Mutating a nanobody against ribosome-binding factor A

The target is ribosome-binding factor A from the Terrabacteria group: MSIKTKRIASLLMEEISDILQNEVNDSDIRFVTITDCKVDADLTLAQVYCTVLDESKKDKCLHDLNEAKGFIKTELAKRKLEIRRIPDLRFIYDESIEYASRIEKIISEINE

The starting nanobody, numbered sequentially along its chain: QVQLVESGGGLVQAGDSLRLACAASGITGISIETGWFRQAPGKEREYIARINVDNDKAYYADSVKGRYTISRDNAKNTAYLQMNSLKPEDTANYYCAALILVLEGGRYRYKTYWGQGTQVTVSS

All structures and outcomes are computed rather than measured, with each change in binding reflecting how a structure prediction model scores that mutant's interface.

Q: With the starting nanobody as the template, what do Tyr59→Phe in CDR2 and Leu99→Met in CDR3 do?

A: The mutant is superior by the score and becomes the template. Phe59 keeps the contact with target Gln21 and adds target Phe31. Met99 leaves target Thr33, stays against Thr51 and reaches Val52 and Leu53. Broader nonpolar contact may explain the gain, and either mutation could supply it.

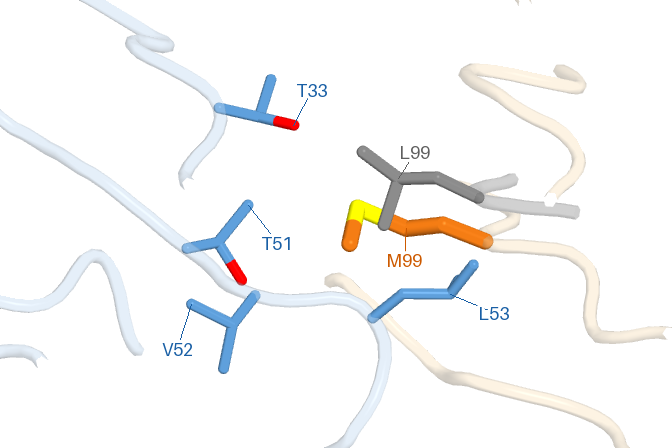
Leu99→Met, with the old side chain gray, the new one orange and target Thr33, Thr51, Val52 and Leu53 blue. These views use one predicted model apiece and draw its polar contacts as dashes; the discussion ignores those that don't recur across predictions.

Q: What follows from Phe59→Arg with the CDR3 mutations Tyr110→Phe and Lys111→His?

A: By the score, this mutant is inferior to the template. Arg59 adds hydrogen bonds to target Gln21 and the Arg30 backbone, Phe110 keeps the tyrosine's partners, and position 111 still only grazes target Glu55. Elsewhere, binder Glu44 loses its salt bridge to target Lys57 and binder Met99 leaves target Val52, which may outweigh the additions.

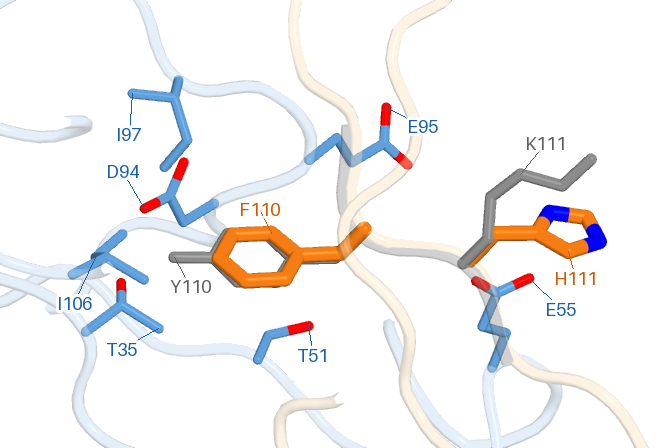
Tyr110→Phe and Lys111→His near target Thr35, Glu55, Asp94 and Ile97.

Q: How do Phe59→Arg and Tyr110→Phe fare when Lys111 is left alone?

A: The pair is also inferior by the score, so the loss does not require His111. Arg59 again gains hydrogen bonds, but Phe110 trades target Thr35 and Ile97 for Thr51, Ser96 and Tyr99, and binder Arg50 loses its bond to the target Phe31 backbone. The tyrosine hydroxyl may matter, although the ring keeps its partners without it in the previous mutant.

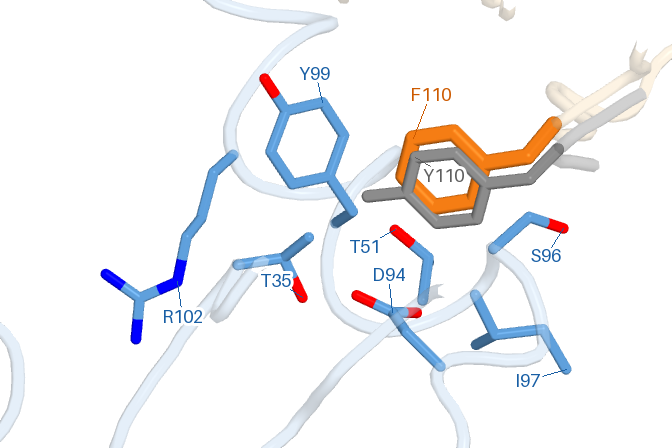
Tyr110→Phe among target Thr35, Thr51, Asp94, Ser96, Ile97 and Tyr99.

Q: What about Thr34→Tyr in CDR1 with Tyr110→Leu?

A: The score rates the mutant inferior. Position 34 merely brushes target Leu53 with either side chain. Leu110 touches target Ser96 in place of Thr35, Asp94 and Ile97, and binder Leu101 also leaves target Ile97. Leucine probably cannot cover the surface that the flat ring spans.

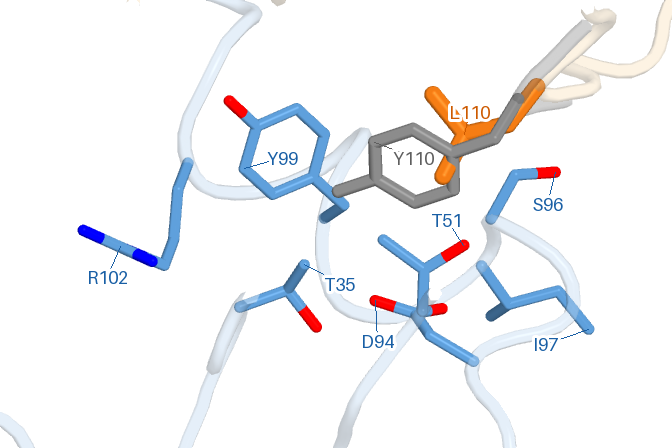
Tyr110→Leu with target Thr35, Asp94, Ser96 and Ile97.

Q: How does a mutant with Phe59→Lys and, in CDR3, Arg107→Asn and Tyr110→Gln compare?

A: It is far inferior by the score. Lys59 gains hydrogen bonds to the target backbone at Arg30 and Val32, while Asn107 gives up the arginine's faint contact with target Ser96 through Glu98. Gln110 abandons the tyrosine's partners for target Tyr99. That looks like the largest loss, but the mutations are not separated.

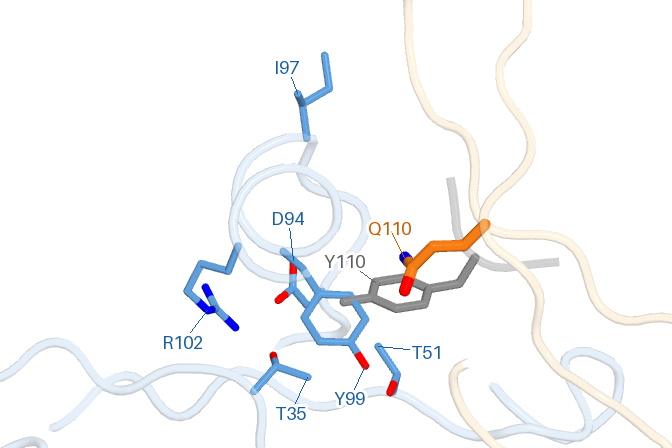
Tyr110→Gln with target Thr35, Asp94, Ile97 and Tyr99.

Q: What happens when Phe59→Arg is paired with Thr112→Lys in CDR3?

A: This mutant is superior by the score, and both mutations enter the template. Thr112 hydrogen-bonds to the target Leu53 backbone, whereas the longer Lys112 bonds to target Thr51 and Tyr93 and forms a salt bridge with Glu55. Arg59 keeps target Gln21 and Phe31, and binder Asp54 gains a salt bridge to target Arg102. An amine suits a site lined with hydroxyls and an acid, making lysine the likelier, though unproven, source of the gain.

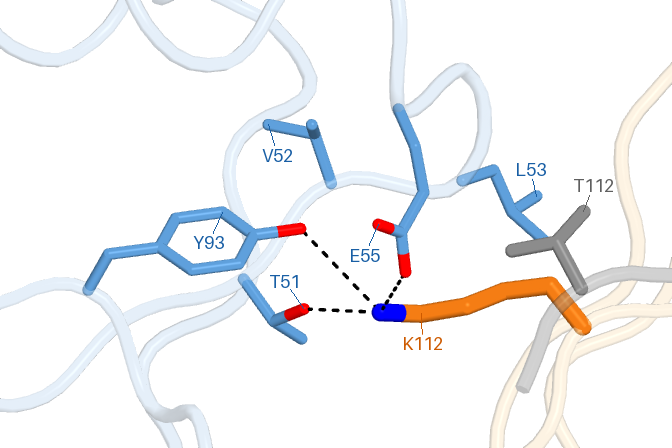
Thr112→Lys beside target Thr51, Leu53, Glu55 and Tyr93.

Q: What is the effect of Ile30→Gly in CDR1 with Tyr110→Trp?

A: The result is inferior by the score. Glycine removes the nonpolar contact that binder Ile30 makes with target Ile106 and Ile110. Trp110 keeps target Ile97 but exchanges Thr35 and Ile103 for Arg102. Either loss could matter, and the larger ring does not reproduce the tyrosine's fit.

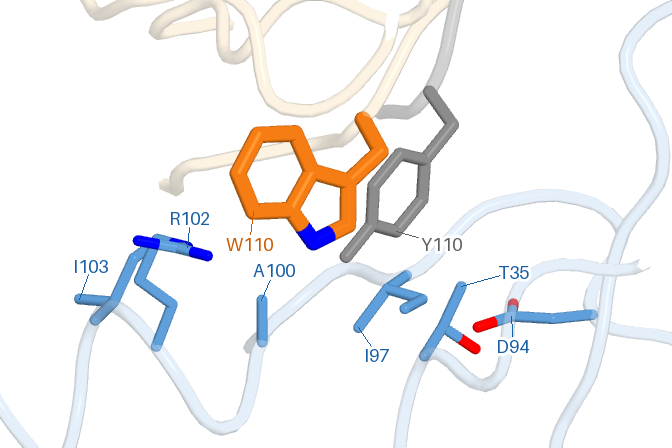
Tyr110→Trp with target Thr35, Ile97, Arg102 and Ile103.

Q: Where do Met99→Leu and Tyr110→Asn leave the design?

A: They leave it inferior by the score. Leu99 holds target Thr33 and Thr51 but drops Leu53. Asn110 keeps target Thr35 and hydrogen-bonds to Asp94, yet loses Ile97 and Ile103. The polar bond may be poor compensation for that hydrophobic contact.

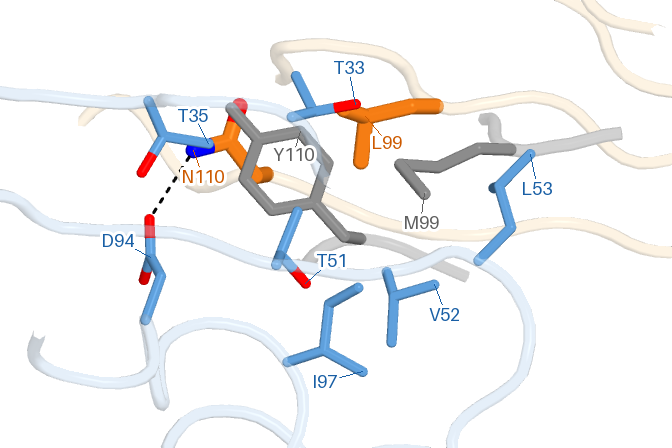
Tyr110→Asn and Met99→Leu with target Thr33, Thr35, Thr51, Leu53, Asp94 and Ile97.

Q: What comes of Glu33→Ala in CDR1 with Arg59→Tyr?

A: By the score, the mutant is far inferior. Binder Glu33 hydrogen-bonds to target Thr33 and rests against Leu53, and the short alanine does neither. Tyr59 keeps target Gln21 and Phe31 and adds a hydrogen bond to Gln21. Suspicion therefore falls on the missing glutamate, though binder Asp54 also loses its salt bridge to target Arg102.

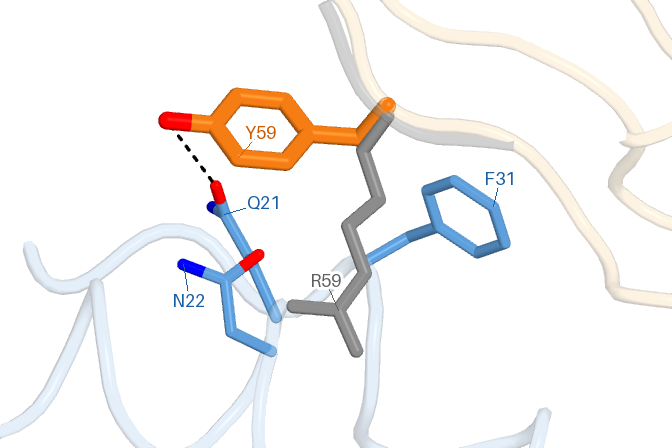
Arg59→Tyr near target Gln21, Asn22 and Phe31, with the old binder laid onto the new pose.

Q: How does the template respond to Met99→Ala and Leu101→Phe, both in CDR3?

A: The mutant comes out far inferior by the score. Where methionine lies against target Thr33, Thr51 and Leu53, Ala99 hardly reaches Leu53. Phe101 keeps target Ile103 and adds Tyr99, but binder Ala97 leaves target Leu53 and binder Tyr110 leaves target Thr35. Alanine probably opens a gap that the new ring cannot make up for.

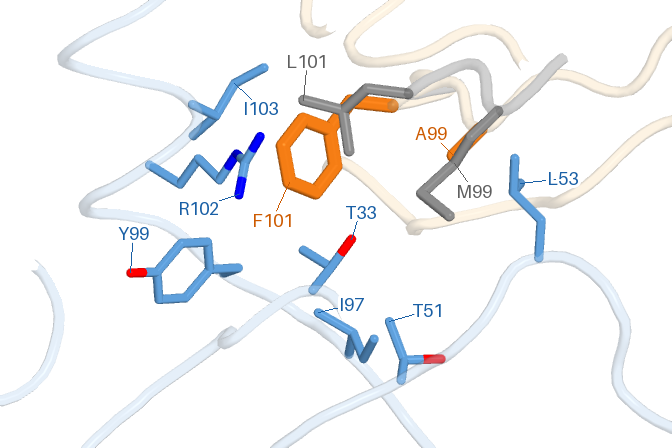
Met99→Ala and Leu101→Phe with target Thr33, Thr51, Leu53, Tyr99 and Ile103.

Q: And if Arg59→Tyr comes with Asn52→Gln in CDR2?

A: The mutant is about level by the score, so the template stays. Gln52 loses a marginal contact with target Gln21, and Tyr59 covers target Gln21 and Phe31 as arginine does. The salt bridge from binder Asp54 disappears here too, which strengthens the inference that Glu33→Ala drives the loss in the earlier Arg59→Tyr mutant.

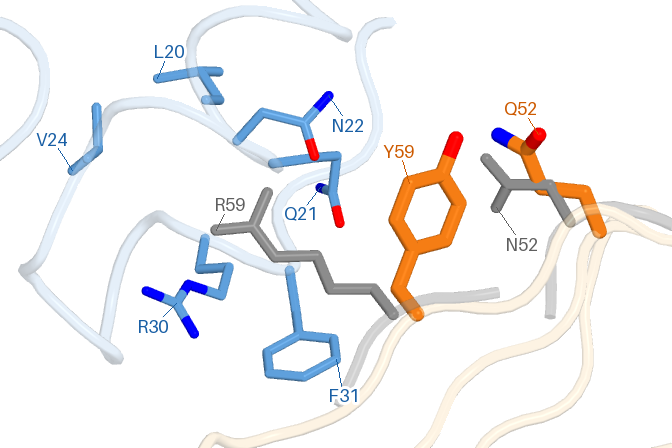
Arg59→Tyr and Asn52→Gln near target Gln21, Arg30 and Phe31.

Q: What do Asn52→Leu and Asp56→Gly in CDR2 do together with Met99→Leu?

A: The mutant is superior by the score and replaces the template. The mutated side chains do not explain why: Leu52 only grazes target Gln21, position 56 has no lasting contact before or after, and Leu99 retains only target Thr33. However, the nanobody settles into a different position. Binder Tyr47 meets target Val52, and binder Lys57 and Arg59 hydrogen-bond to target Asn22 and Asn25, respectively. This rearrangement may supply the gain, even though binder Ile30 leaves target Ile106 and Ile110 and binder Glu44 loses its salt bridge.

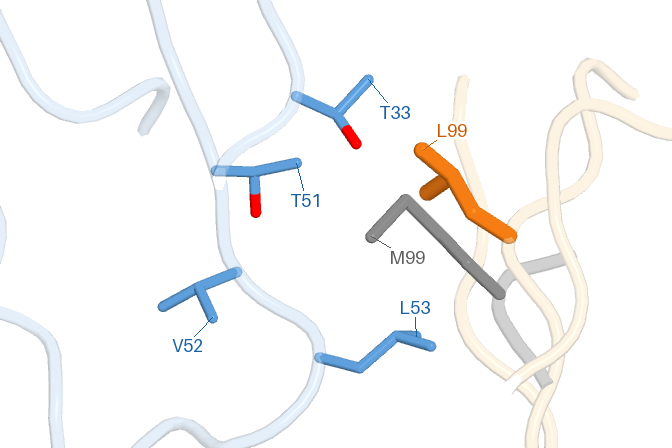
Met99→Leu with target Thr33, Thr51, Val52 and Leu53.

Q: How does Leu99→Ile with Lys111→His fare?

A: The score places it far below the template. Ile99 moves from target Thr33 to Leu53. In the template's new position, Lys111 forms a salt bridge with target Glu98, and the shorter, mostly neutral histidine finds no stable partner. The lost charge pair is a plausible cause, though isoleucine's different branching may contribute.

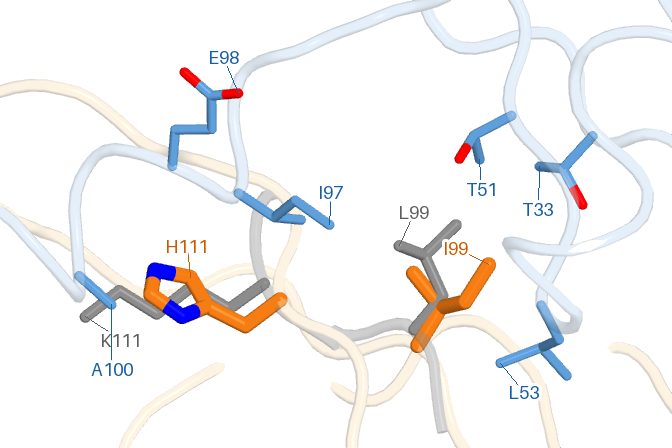
Leu99→Ile and Lys111→His with target Thr33, Leu53 and Glu98.

Q: What results from Ile32→Asn in CDR1 with Arg109→Ser and Lys112→Gly in CDR3?

A: This mutant is far inferior by the score. Ile32 and Arg109 have little contact to lose. Lys112, by contrast, hydrogen-bonds to target Thr51, Tyr93, Tyr99 and the Val52 backbone and pairs with Glu55. Gly112 only brushes Glu55, and the nanobody shifts. Removal of the lysine's network is the likeliest explanation.

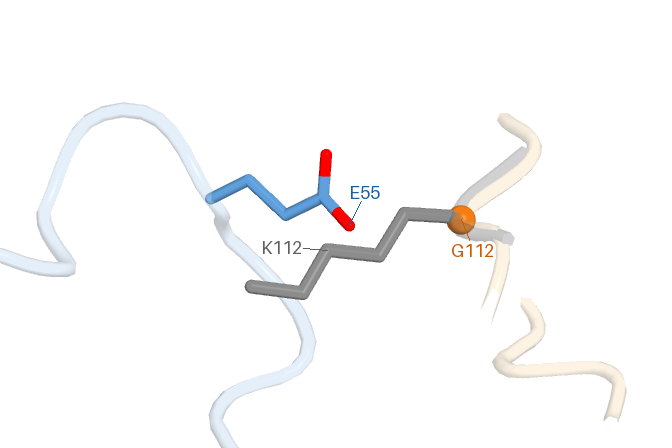
Lys112→Gly near target Glu55, with the old binder laid onto the new pose.

Q: What about Glu104→Gly in CDR3 with Tyr110→Leu?

A: By the score, the pair is inferior. Glycine removes an acid lying close to target Glu98, which should ease repulsion. Leu110 still touches target Thr35, but it loses Ile97, the hydrogen bond to the Thr35 backbone and the main-chain bond with Glu98 as the nanobody moves. Those losses probably outweigh the relief.

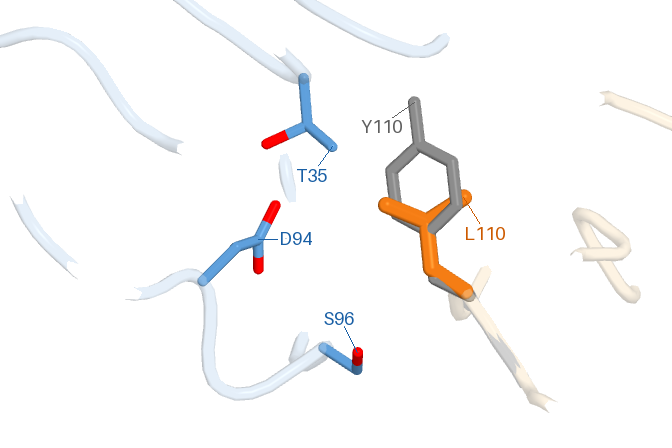
Tyr110→Leu with target Thr35, Asp94 and Ser96, with the old binder laid onto the new pose.

Q: How do Leu52→His and Arg59→Glu compare with the template?

A: The mutant is roughly equal by the score, and neither mutation is kept. Glu59 loses the arginine's hydrogen bonds to target Asn25 and the Leu20 and Val24 backbone but stays against Gln21, Arg30 and Phe31. His52 gains a bond to target Gln21, while binder Arg50 switches from Gln21 to the target backbone at Arg30 and Phe31. Gains and losses may cancel.

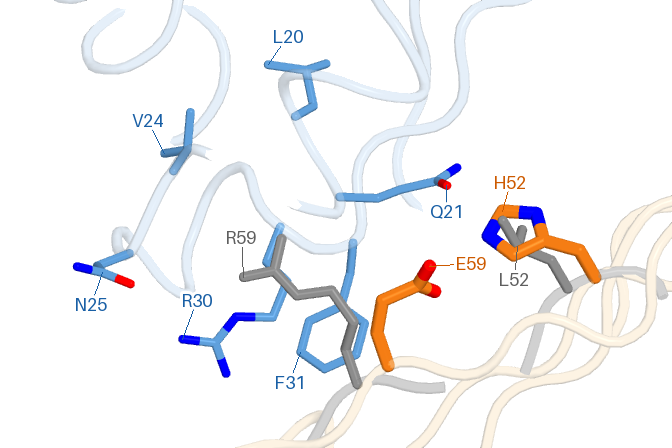
Arg59→Glu and Leu52→His with target Leu20, Gln21, Val24, Asn25, Arg30 and Phe31.

Q: What is the effect of Tyr110→Arg with Lys112→Arg?

A: The score rates the mutant far inferior. Arg110 forms a salt bridge with target Asp94 but gives up Thr35, Ile97 and Glu98. Arg112 keeps target Glu55 and Tyr93 yet loses Thr51 and Ile97 through Tyr99, and the nanobody changes position. Charge pairing apparently cannot replace the original fit, though the blame cannot be assigned to either arginine.

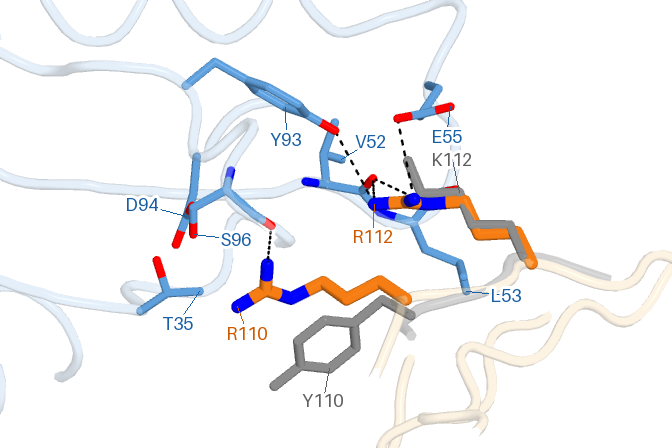
Lys112→Arg and Tyr110→Arg with target Thr35, Glu55, Tyr93 and Asp94, with the old binder laid onto the new pose.

Q: Where do Arg59→Asp and Tyr110→Ser lead?

A: They give a mutant that is inferior by the score. Asp59 keeps target Arg30 and Phe31 but loses Gln21 and the arginine's hydrogen bonds. Ser110 retains only target Ile97. Both side chains are probably too short to span their sites, and either could account for the decline.

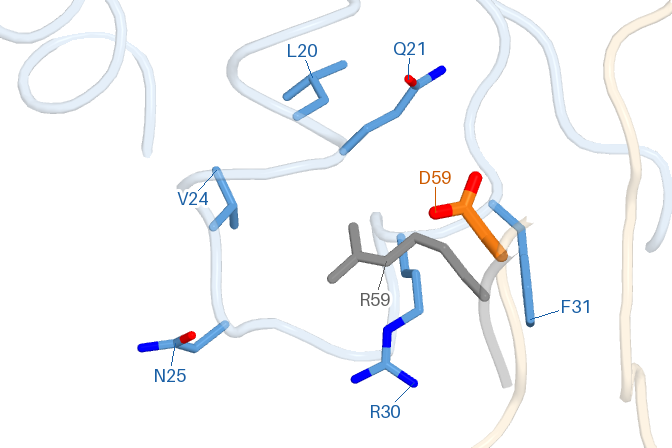
Arg59→Asp with target Leu20, Gln21, Val24, Asn25, Arg30 and Phe31.

The best design carries Asn52→Leu, Asp56→Gly, Tyr59→Arg and Thr112→Lys, with position 99 back at leucine. It is far superior to the starting nanobody by the score, and its interface is predicted with confidence.

Its sequence is: QVQLVESGGGLVQAGDSLRLACAASGITGISIETGWFRQAPGKEREYIARILVDNGKARYADSVKGRYTISRDNAKNTAYLQMNSLKPEDTANYYCAALILVLEGGRYRYKKYWGQGTQVTVSS

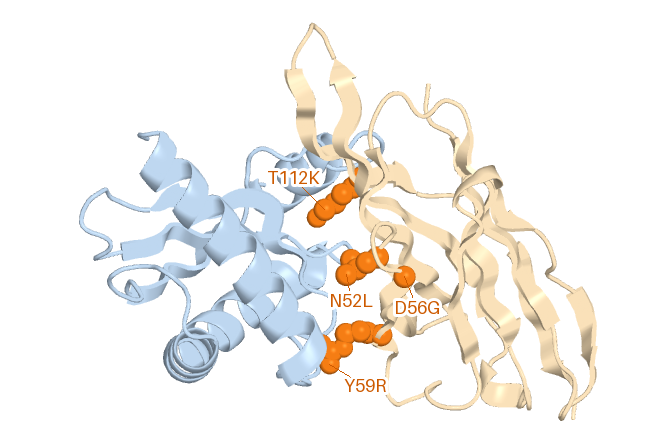
The whole final complex, with the target pale blue, the binder pale orange and the side chains that differ from the start as orange spheres.

The predictions favor a binder anchored by CDR3 positions 110 to 112. Tyrosine at 110 covers target Thr35 and Ile97, and every mutant that replaces it is inferior, although each also carries another mutation. Lysine at 111 pairs with target Glu98, and lysine at 112 reaches target Glu55 and the hydroxyls of Thr51, Tyr93 and Tyr99. Near target Thr33 and Leu53, the predictions favor glutamate at binder position 33 and leucine or methionine at 99.

Binder position 59 appears more tolerant, accepting several side chains long enough to cover target Gln21 and Phe31. In the best design, framework Phe37 and Tyr47 add nonpolar contact around target Leu53, and binder Lys57 and Asp62 pair with target Asp18 and Arg30, respectively. The predictions disfavor mutants that cut back the side chains at binder positions 33, 99 or 112, remove the charge at 111, or exchange Tyr110, even for another aromatic residue.